# Nanobody design against a Flavobacteriales RNA-binding protein

The target was an RNA-binding protein from Flavobacteriales, possibly a single domain of it.

Target sequence: MRIDIYLWYLRYYKSRSQSSKACRQGHVRIDKQIIKPSREIFIGDKVMVRKNQINRVFEVLDFPKSRVGAKIVNLYRQDITPKEAFENARFQSLSRGPKRDQGSGRPTKKDRREIENYQEDKIE

Starting nanobody (numbered sequentially, not by an antibody scheme): EVKLVESGGGLVQPGGSLRLSCAASGSTDPILLGGWYRQTPGKQRDLVADINIRGYTNYGDSVKGRFTISRDNTKNTVYLQMNSLKPEDTAVYYCYGVRRGLKEYWGQGTQVTVSS

The two are predicted to dock like this:
Amino acid sequence: MRIDIYLWYLRYYKSRSQSSKACRQGHVRIDKQIIKPSREIFIGDKVMVRKNQINRVFEVLDFPKSRVGAKIVNLYRQDITPKEAFENARFQSLSRGPKRDQGSGRPTKKDRREIENYQEDKIE
Amino acid sequence: EVKLVESGGGLVQPGGSLRLSCAASGSTDPILLGGWYRQTPGKQRDLVADINIRGYTNYGDSVKGRFTISRDNTKNTVYLQMNSLKPEDTAVYYCYGVRRGLKEYWGQGTQVTVSS
């Protein structure tokens, strides 16, 4: 099964188009390598999907025949995301806060934070 | 007929433990994916934990490290060991299972109350 279809079926993305785009943008990797939307995946493959600054990792267990409900996704994949991936994102969020200039005032630095970090995705 | 039968709920003090069981009856078909959801009044059921037939587990964030899900395939039964219980764990716990043909089943619900 193609990775872009699989990610759509397992609800990592709301549509196949969004899934294909994420693959082309380098948000989806196997063995740290960017993979094409058309890449065939196999049972036992470990896939990284970057969403909301978290590198989520899952193992392929089986292939659904269609997009599945949120309660059934764990029949087809195992979440193996390391705990530190969540802790690193939480720590980076805290580090990005006002304490970046905690020593003294550099007022213009804060204005850049909204330029590049406008992605909210969640898995359901 | 084909059912999921829950047991093990009840009243416990904060810091206590309970063990829930969920057994498939009425058929020999295995539970392909089994686990628990919990519900407080006025809210949707939230995943607590599930385990697939290969033994892979998933946990809700609020229960990681305190709850352990397991299964016994010879008894077609899933278990939830709940340790270090908190008042916020108070809910109705529903067993959930997926069986042959991707058919979904729910247990009747069992009340877990954590209160001093």

Every structure and effect described here came from comparing computed models, and none was measured.

Mutant 1. What V98F did was reduce predicted binding relative to the starting design, the first template. The binder's Val98, in CDR3, had only grazed Leu75 in a helix of the target. A phenylalanine could in principle have reached further over that leucine, but the mutant had no reliable docking pose, so the ring may have been too bulky for the space. Val98 was kept.

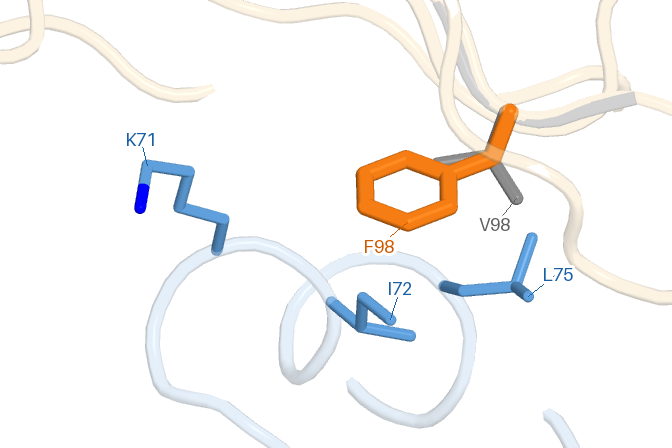
V98F near target Lys71, Ile72 and Leu75, with the old side chain in gray, the new one in orange and target residues in blue. Only one of the repeated predictions is pictured each time, with dashes for its possible hydrogen bonds; the text follows the consensus of the predictions, so the two can differ.

Mutant 2. The verdict on L32K was that it was inconsequential for predicted binding. The binder's Leu32, in CDR1, made marginal contact with target Leu75, and lysine did the same. The position apparently lay at the rim of the interface, where a long, flexible side chain could keep its charge in solvent. The template was unchanged.

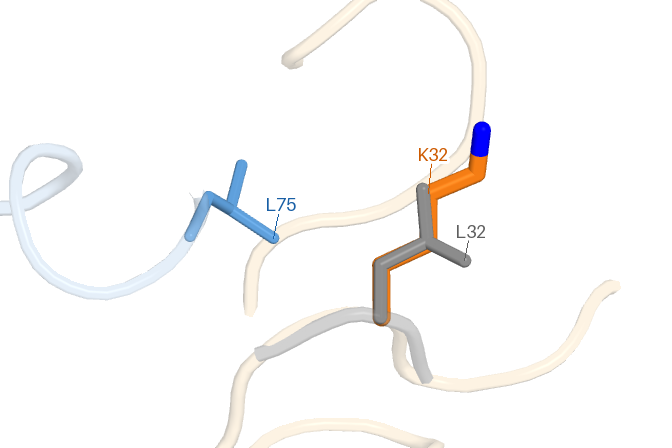
L32K beside target Leu75.

Mutant 3. Introducing N52D gave a steep decline in predicted binding. The binder's Asn52, in CDR2, had lightly touched target Leu61 and Asn74, whereas the aspartate mutant could not be placed with confidence. The two side chains are almost the same shape, which pointed to chemistry as the cause. Aspartate cannot donate a hydrogen bond, and it would have put a second negative charge near the binder's Asp50. Asn52 stayed.

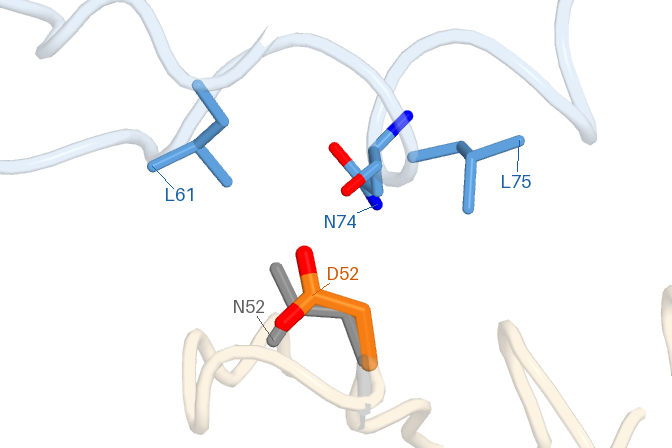
L61, N74 and L75 of the target around the N52D substitution.

Mutant 4. Put simply, L33F was predicted to make the binder stick much less tightly. Leu33 of CDR1 had rested against target Asn74 and Leu75, and with phenylalanine there was no dependable model of the complex. Both residues are hydrophobic, so the likely problem was fitting a broad, rigid ring where a branched chain had met the helix. The substitution was dropped.

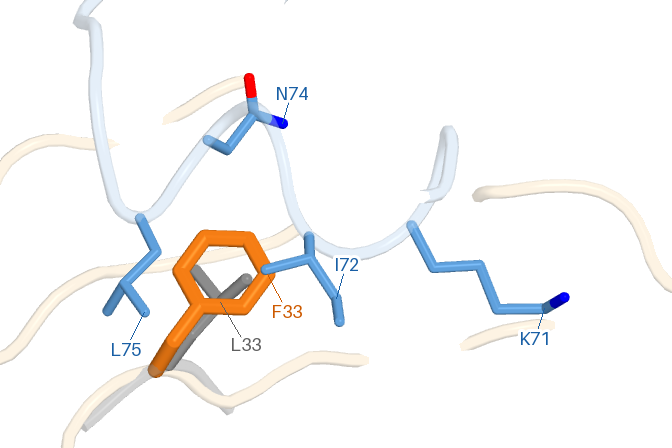
L33F with target Lys71, Ile72, Asn74 and Leu75.

Mutant 5. R100E was likely an improvement, going by the models. Neither arginine nor glutamate at this CDR3 position held a steady contact with the target, although the binder settled into a different pose. Direct contacts therefore did not explain the gain. The target is rich in lysine and arginine, so reversing a positive charge may have eased repulsion at a distance. This mutant became the template.

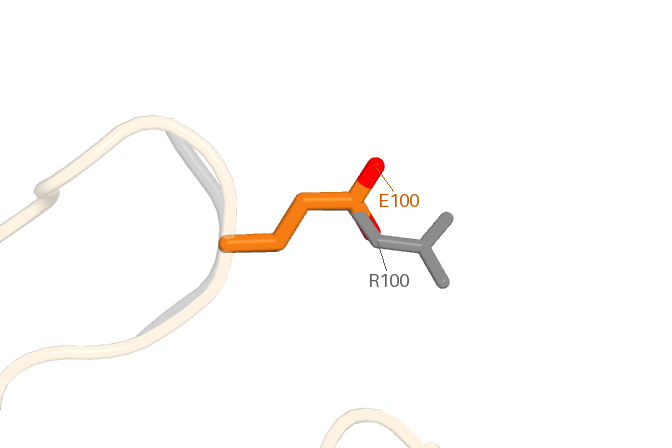
R100E, with no target residue close enough to be drawn.

Mutant 6. What V98F did on the new template was sharply reduce predicted binding. The binder's Val98 now brushed both Ile72 and Leu75 of the target, and phenylalanine again left the complex without a credible pose. A light contact evidently did not mean that there was room for a ring. Val98 was retained.

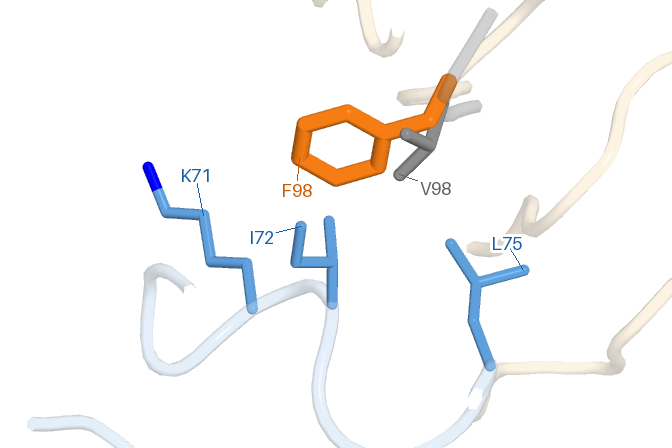
V98F facing target Lys71, Ile72 and Leu75.

Mutant 7. The computed verdict on D50E was strongly detrimental. The binder's Asp50, in CDR2, had both hydrogen-bonded to target Asn74 and packed against it. The glutamate mutant gave no trustworthy pose, despite keeping the charge. Its extra methylene probably carried the carboxylate past the point where it could meet the asparagine's amide. The template kept Asp50.

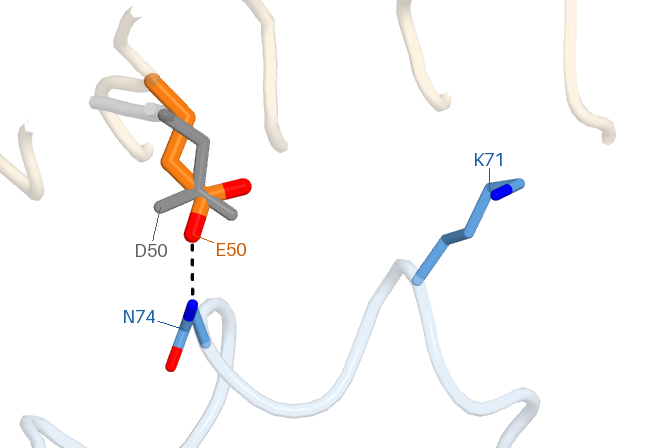
D50E with target Lys71 and Asn74.

Mutant 8. Introducing Y56W brought a decline in predicted binding. Tyr56 of CDR2 lay against Leu61, in a target loop, and Gln78, in a target strand. Tryptophan packed against the same two residues, but the pose moved. The larger ring found no new partner and may have displaced the binder from a better fit. It was not carried forward.

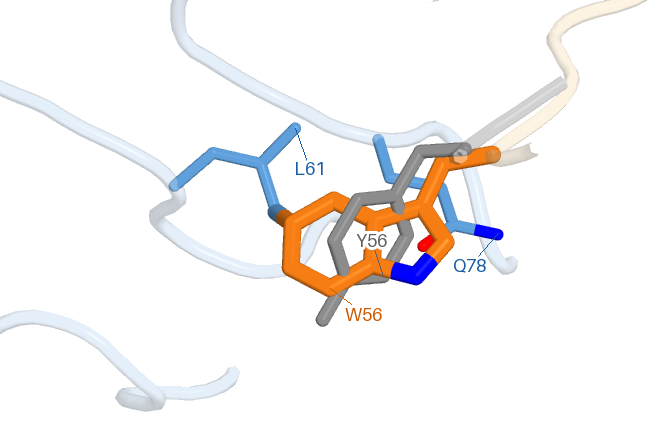
Y56W against target Leu61 and Gln78.

Mutant 9. In short, V98L made the modelled binder stick less tightly. Where the binder's valine had just reached target Ile72 and Leu75, leucine packed properly against Ile72. However, the pose shifted and the binder's Glu104 lost its own contact with Ile72, so one contact came at the expense of another. Together with the phenylalanine results, this suggested that position 98 had little room for anything larger than valine, which stayed.

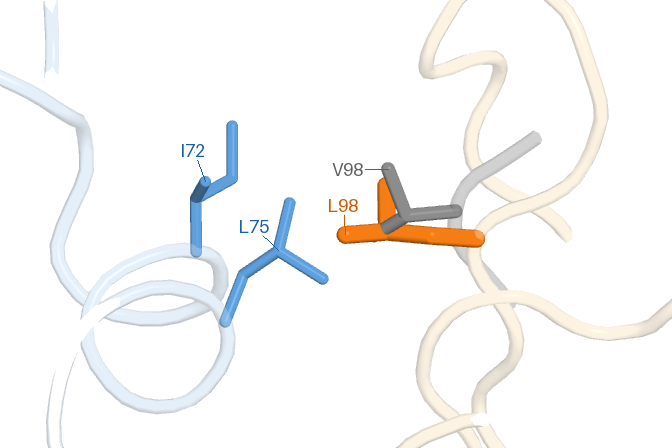
V98L next to target Ile72 and Leu75.

Mutant 10. L33W was likely a major setback for predicted binding. In this template the binder's Leu33 nestled against Ile72, Asn74 and Leu75 on the target helix. With tryptophan, no convincing complex emerged. As with phenylalanine, an aromatic side chain seemed unable to reproduce the leucine's close fit, and the template was left alone.

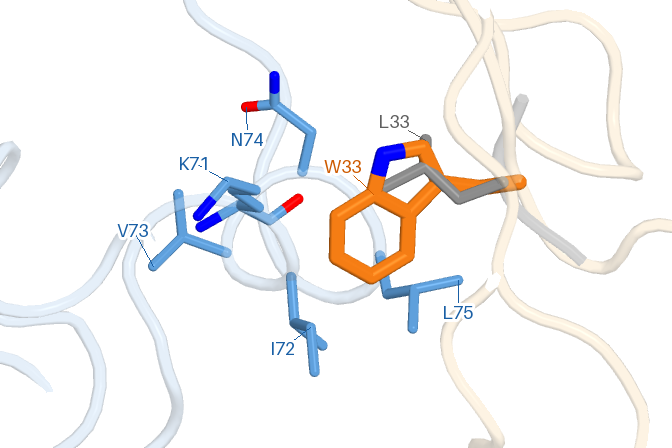
L33W among target Lys71, Ile72, Val73, Asn74 and Leu75.

Mutant 11. The effect of L102Y was to cut predicted binding severely. The binder's Leu102, in CDR3, had skimmed target Ile72, Leu75 and Tyr76, and the tyrosine mutant could not be docked reliably. Such faint contacts did not readily account for so large a loss. The ring may have crowded the helix or changed the shape of CDR3. Leu102 was kept.

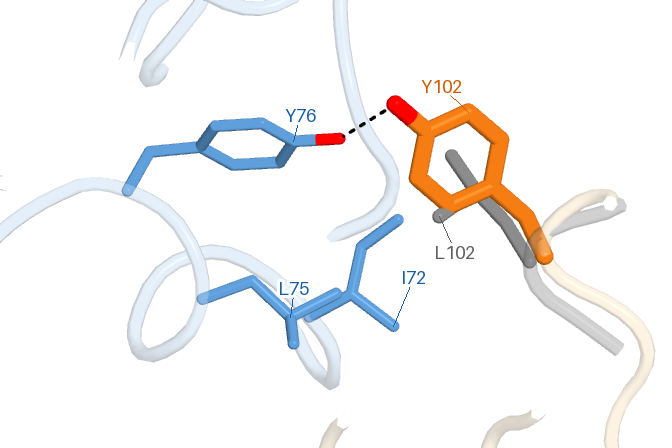
L102Y near target Ile72, Leu75 and Tyr76.

Mutant 12. Assessed on the R100E template, L33F was computed to be highly detrimental. The binder's Leu33 had been in contact with target Ile72, Asn74 and Leu75, and phenylalanine once more left the pose uncertain. The poor tolerance for a ring thus held in both backgrounds, and the template was unchanged.

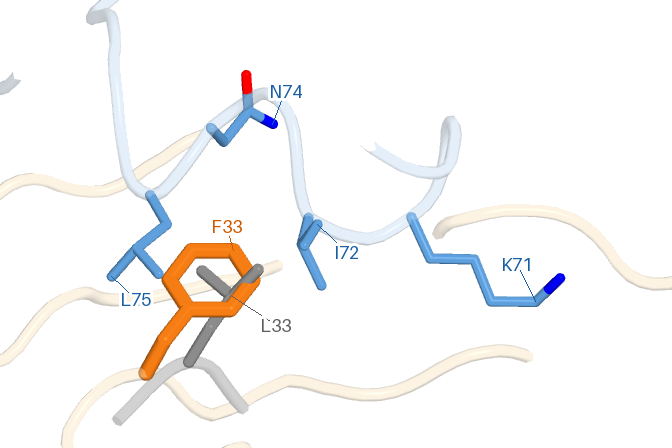
L33F alongside target Lys71, Ile72, Asn74 and Leu75.

Mutant 13. Introducing L32V led to a drop in predicted binding. The binder's Leu32 had hardly reached target Leu75, while valine packed against it in a shifted pose. The closer contact did not explain the poorer result. Since lysine had been tolerated here, it was possible that the shorter, beta-branched valine altered how CDR1 sat, at a cost to the wider fit. Leu32 remained.

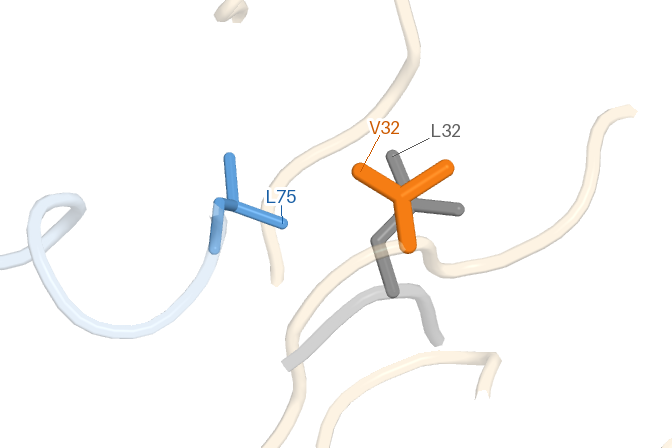
L32V beside target Leu75.

Mutant 14. Put simply, Y96Q was expected to loosen the binder's hold. Tyr96, at the base of CDR3, had packed against target Lys71, and glutamine made only glancing contact with it. The pose changed, bringing the binder's Asp61 onto target Phe86 and its Val98 onto target Ile72, but these gains did not compensate. A tyrosine offers a flat face for the hydrocarbon stem of a lysine, which glutamine probably could not replace. Tyr96 was kept.

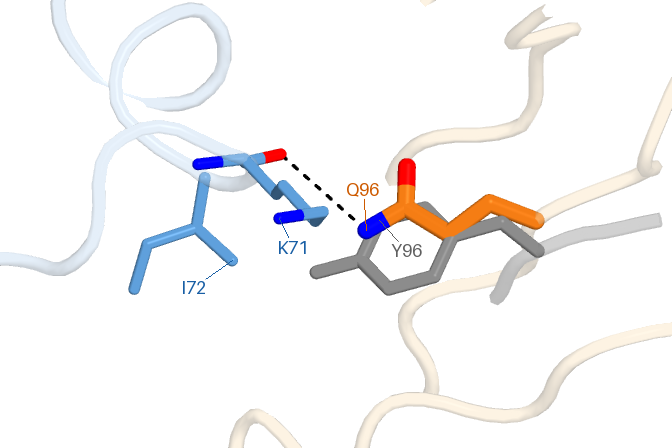
Y96Q with target Lys71 and Ile72.

Mutant 15. Y56E was likely a wash for predicted binding. Glutamate at this CDR2 position packed against target Leu61 and Gln78, as tyrosine had, although the pose moved. An aromatic ring was apparently not required, and the position tolerated a slimmer, charged residue better than the bulkier tryptophan. With nothing gained, the template kept Tyr56.

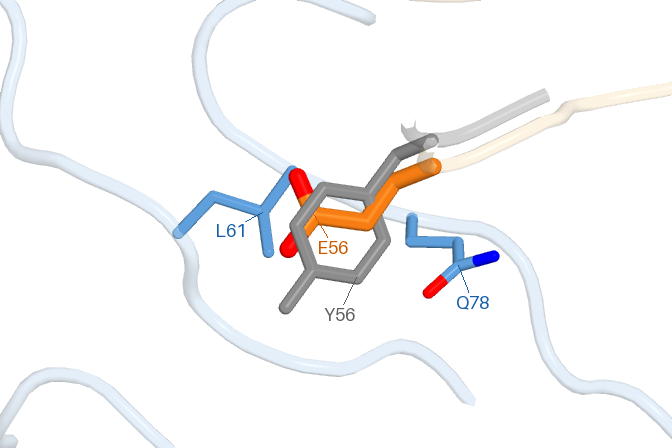
Y56E against target Leu61 and Gln78.

Mutant 16. What R54Y did was boost predicted binding by a wide margin. In the template, Arg54 of CDR2 had only grazed target Leu61. Tyrosine packed against that leucine and hydrogen-bonded to the neighboring Asp62, suiting a loop that presents a hydrophobic and an acidic side chain together. The pose also shifted, so that the binder's Leu32 and Asn52 both packed against target Leu75, and Asn52 formed a hydrogen bond to the backbone of target Asn74. The gain probably reflected both the tyrosine's own contacts and this closer seating on the helix. The R54Y/R100E mutant became the template.

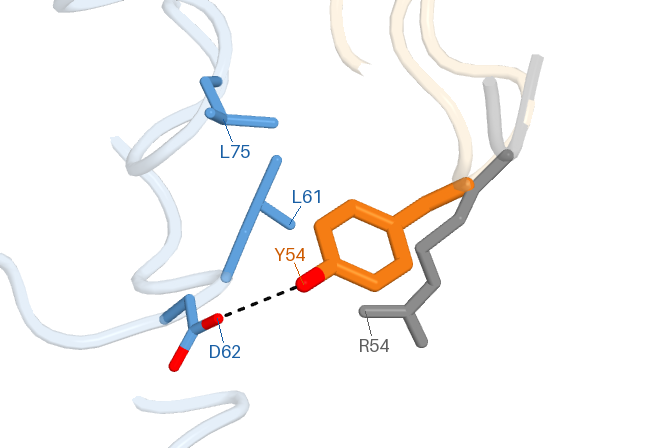
R54Y with target Leu61, Asp62 and Leu75.

Mutant 17. The verdict on Y96F was detrimental for predicted binding. Phenylalanine packed against target Lys71 just as the binder's Tyr96 had, so the contacts did not show what was lost. Only the hydroxyl had been removed, and it may have provided a useful polar edge near the lysine's charge. With glutamine also falling short, the position seemed to need both ring and hydroxyl. Tyr96 stayed.

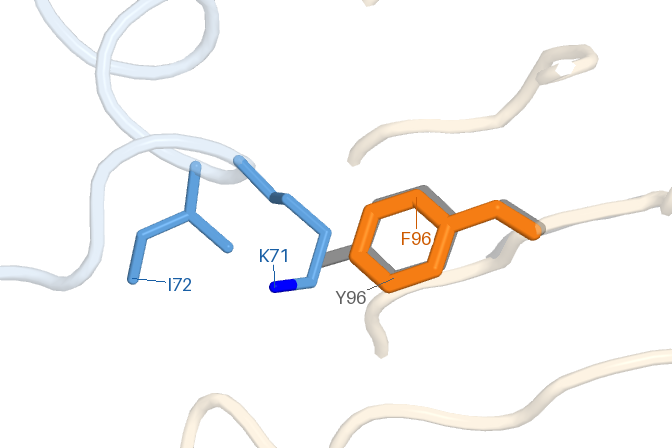
Y96F near target Lys71 and Ile72.

Mutant 18. Introducing L33G produced a large fall in predicted binding. Glycine removed the binder side chain that had lain against target Ile72, Asn74 and Leu75, and no reliable pose was found. It probably left a gap against the helix and may also have made CDR1 more flexible. Since larger residues had fared badly too, leucine appeared to be closely matched to the site, and it was retained.

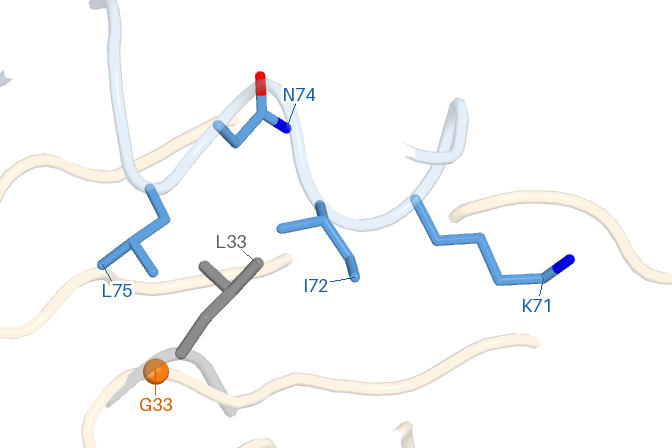
L33G with target Lys71, Ile72, Asn74 and Leu75.

The best design overall was R54Y/R100E. Its predicted binding was far better than that of the starting nanobody, although confidence in the modelled interface was only moderate.

Final sequence: EVKLVESGGGLVQPGGSLRLSCAASGSTDPILLGGWYRQTPGKQRDLVADINIYGYTNYGDSVKGRFTISRDNTKNTVYLQMNSLKPEDTAVYYCYGVREGLKEYWGQGTQVTVSS

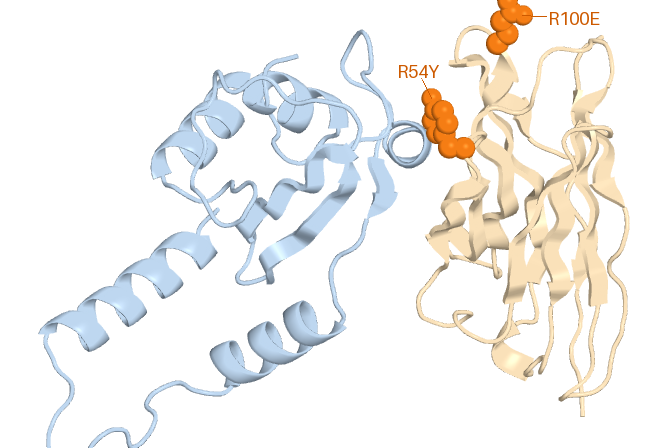
The final complex, with the target in pale blue, the binder in pale orange and the side chains changed by R54Y/R100E as orange spheres.

The predictions favored a binder that fitted closely along the target helix from Lys71 to Leu75. Binder position 33 needed a medium-sized aliphatic side chain, leucine, against target Ile72, Asn74 and Leu75. Target Asn74 was best met by short polar residues, with the binder's Asp50 bonding to it and a neutral Asn52 bonding to its backbone. Target Lys71 favored tyrosine at binder position 96. The binder's Tyr37 and Trp106 also packed against Lys71, its Glu104 against Ile72 and its Asn58 against Asn74, while the backbone of its Thr57 bonded to Gln78, but none of these five positions was varied.

Beside the helix, the target's Leu61 and Asp62 favored a tyrosine at binder position 54, able to pack against one and hydrogen-bond to the other. Glutamate was preferred to arginine at binder position 100, despite making no steady contact. Binder position 56 accepted tyrosine or glutamate, and position 32 accepted leucine or lysine.

The predictions disfavored extra bulk at binder positions 33, 56, 98 and 102, even where the original residue hardly met the target. They also argued against glycine at 33, valine at 32, a longer acid at 50, a negative charge at 52 and the loss of either ring or hydroxyl at 96. A closer local contact was no benefit in itself, as V98L and L32V showed, and had to be judged by its effect on the whole modelled interface.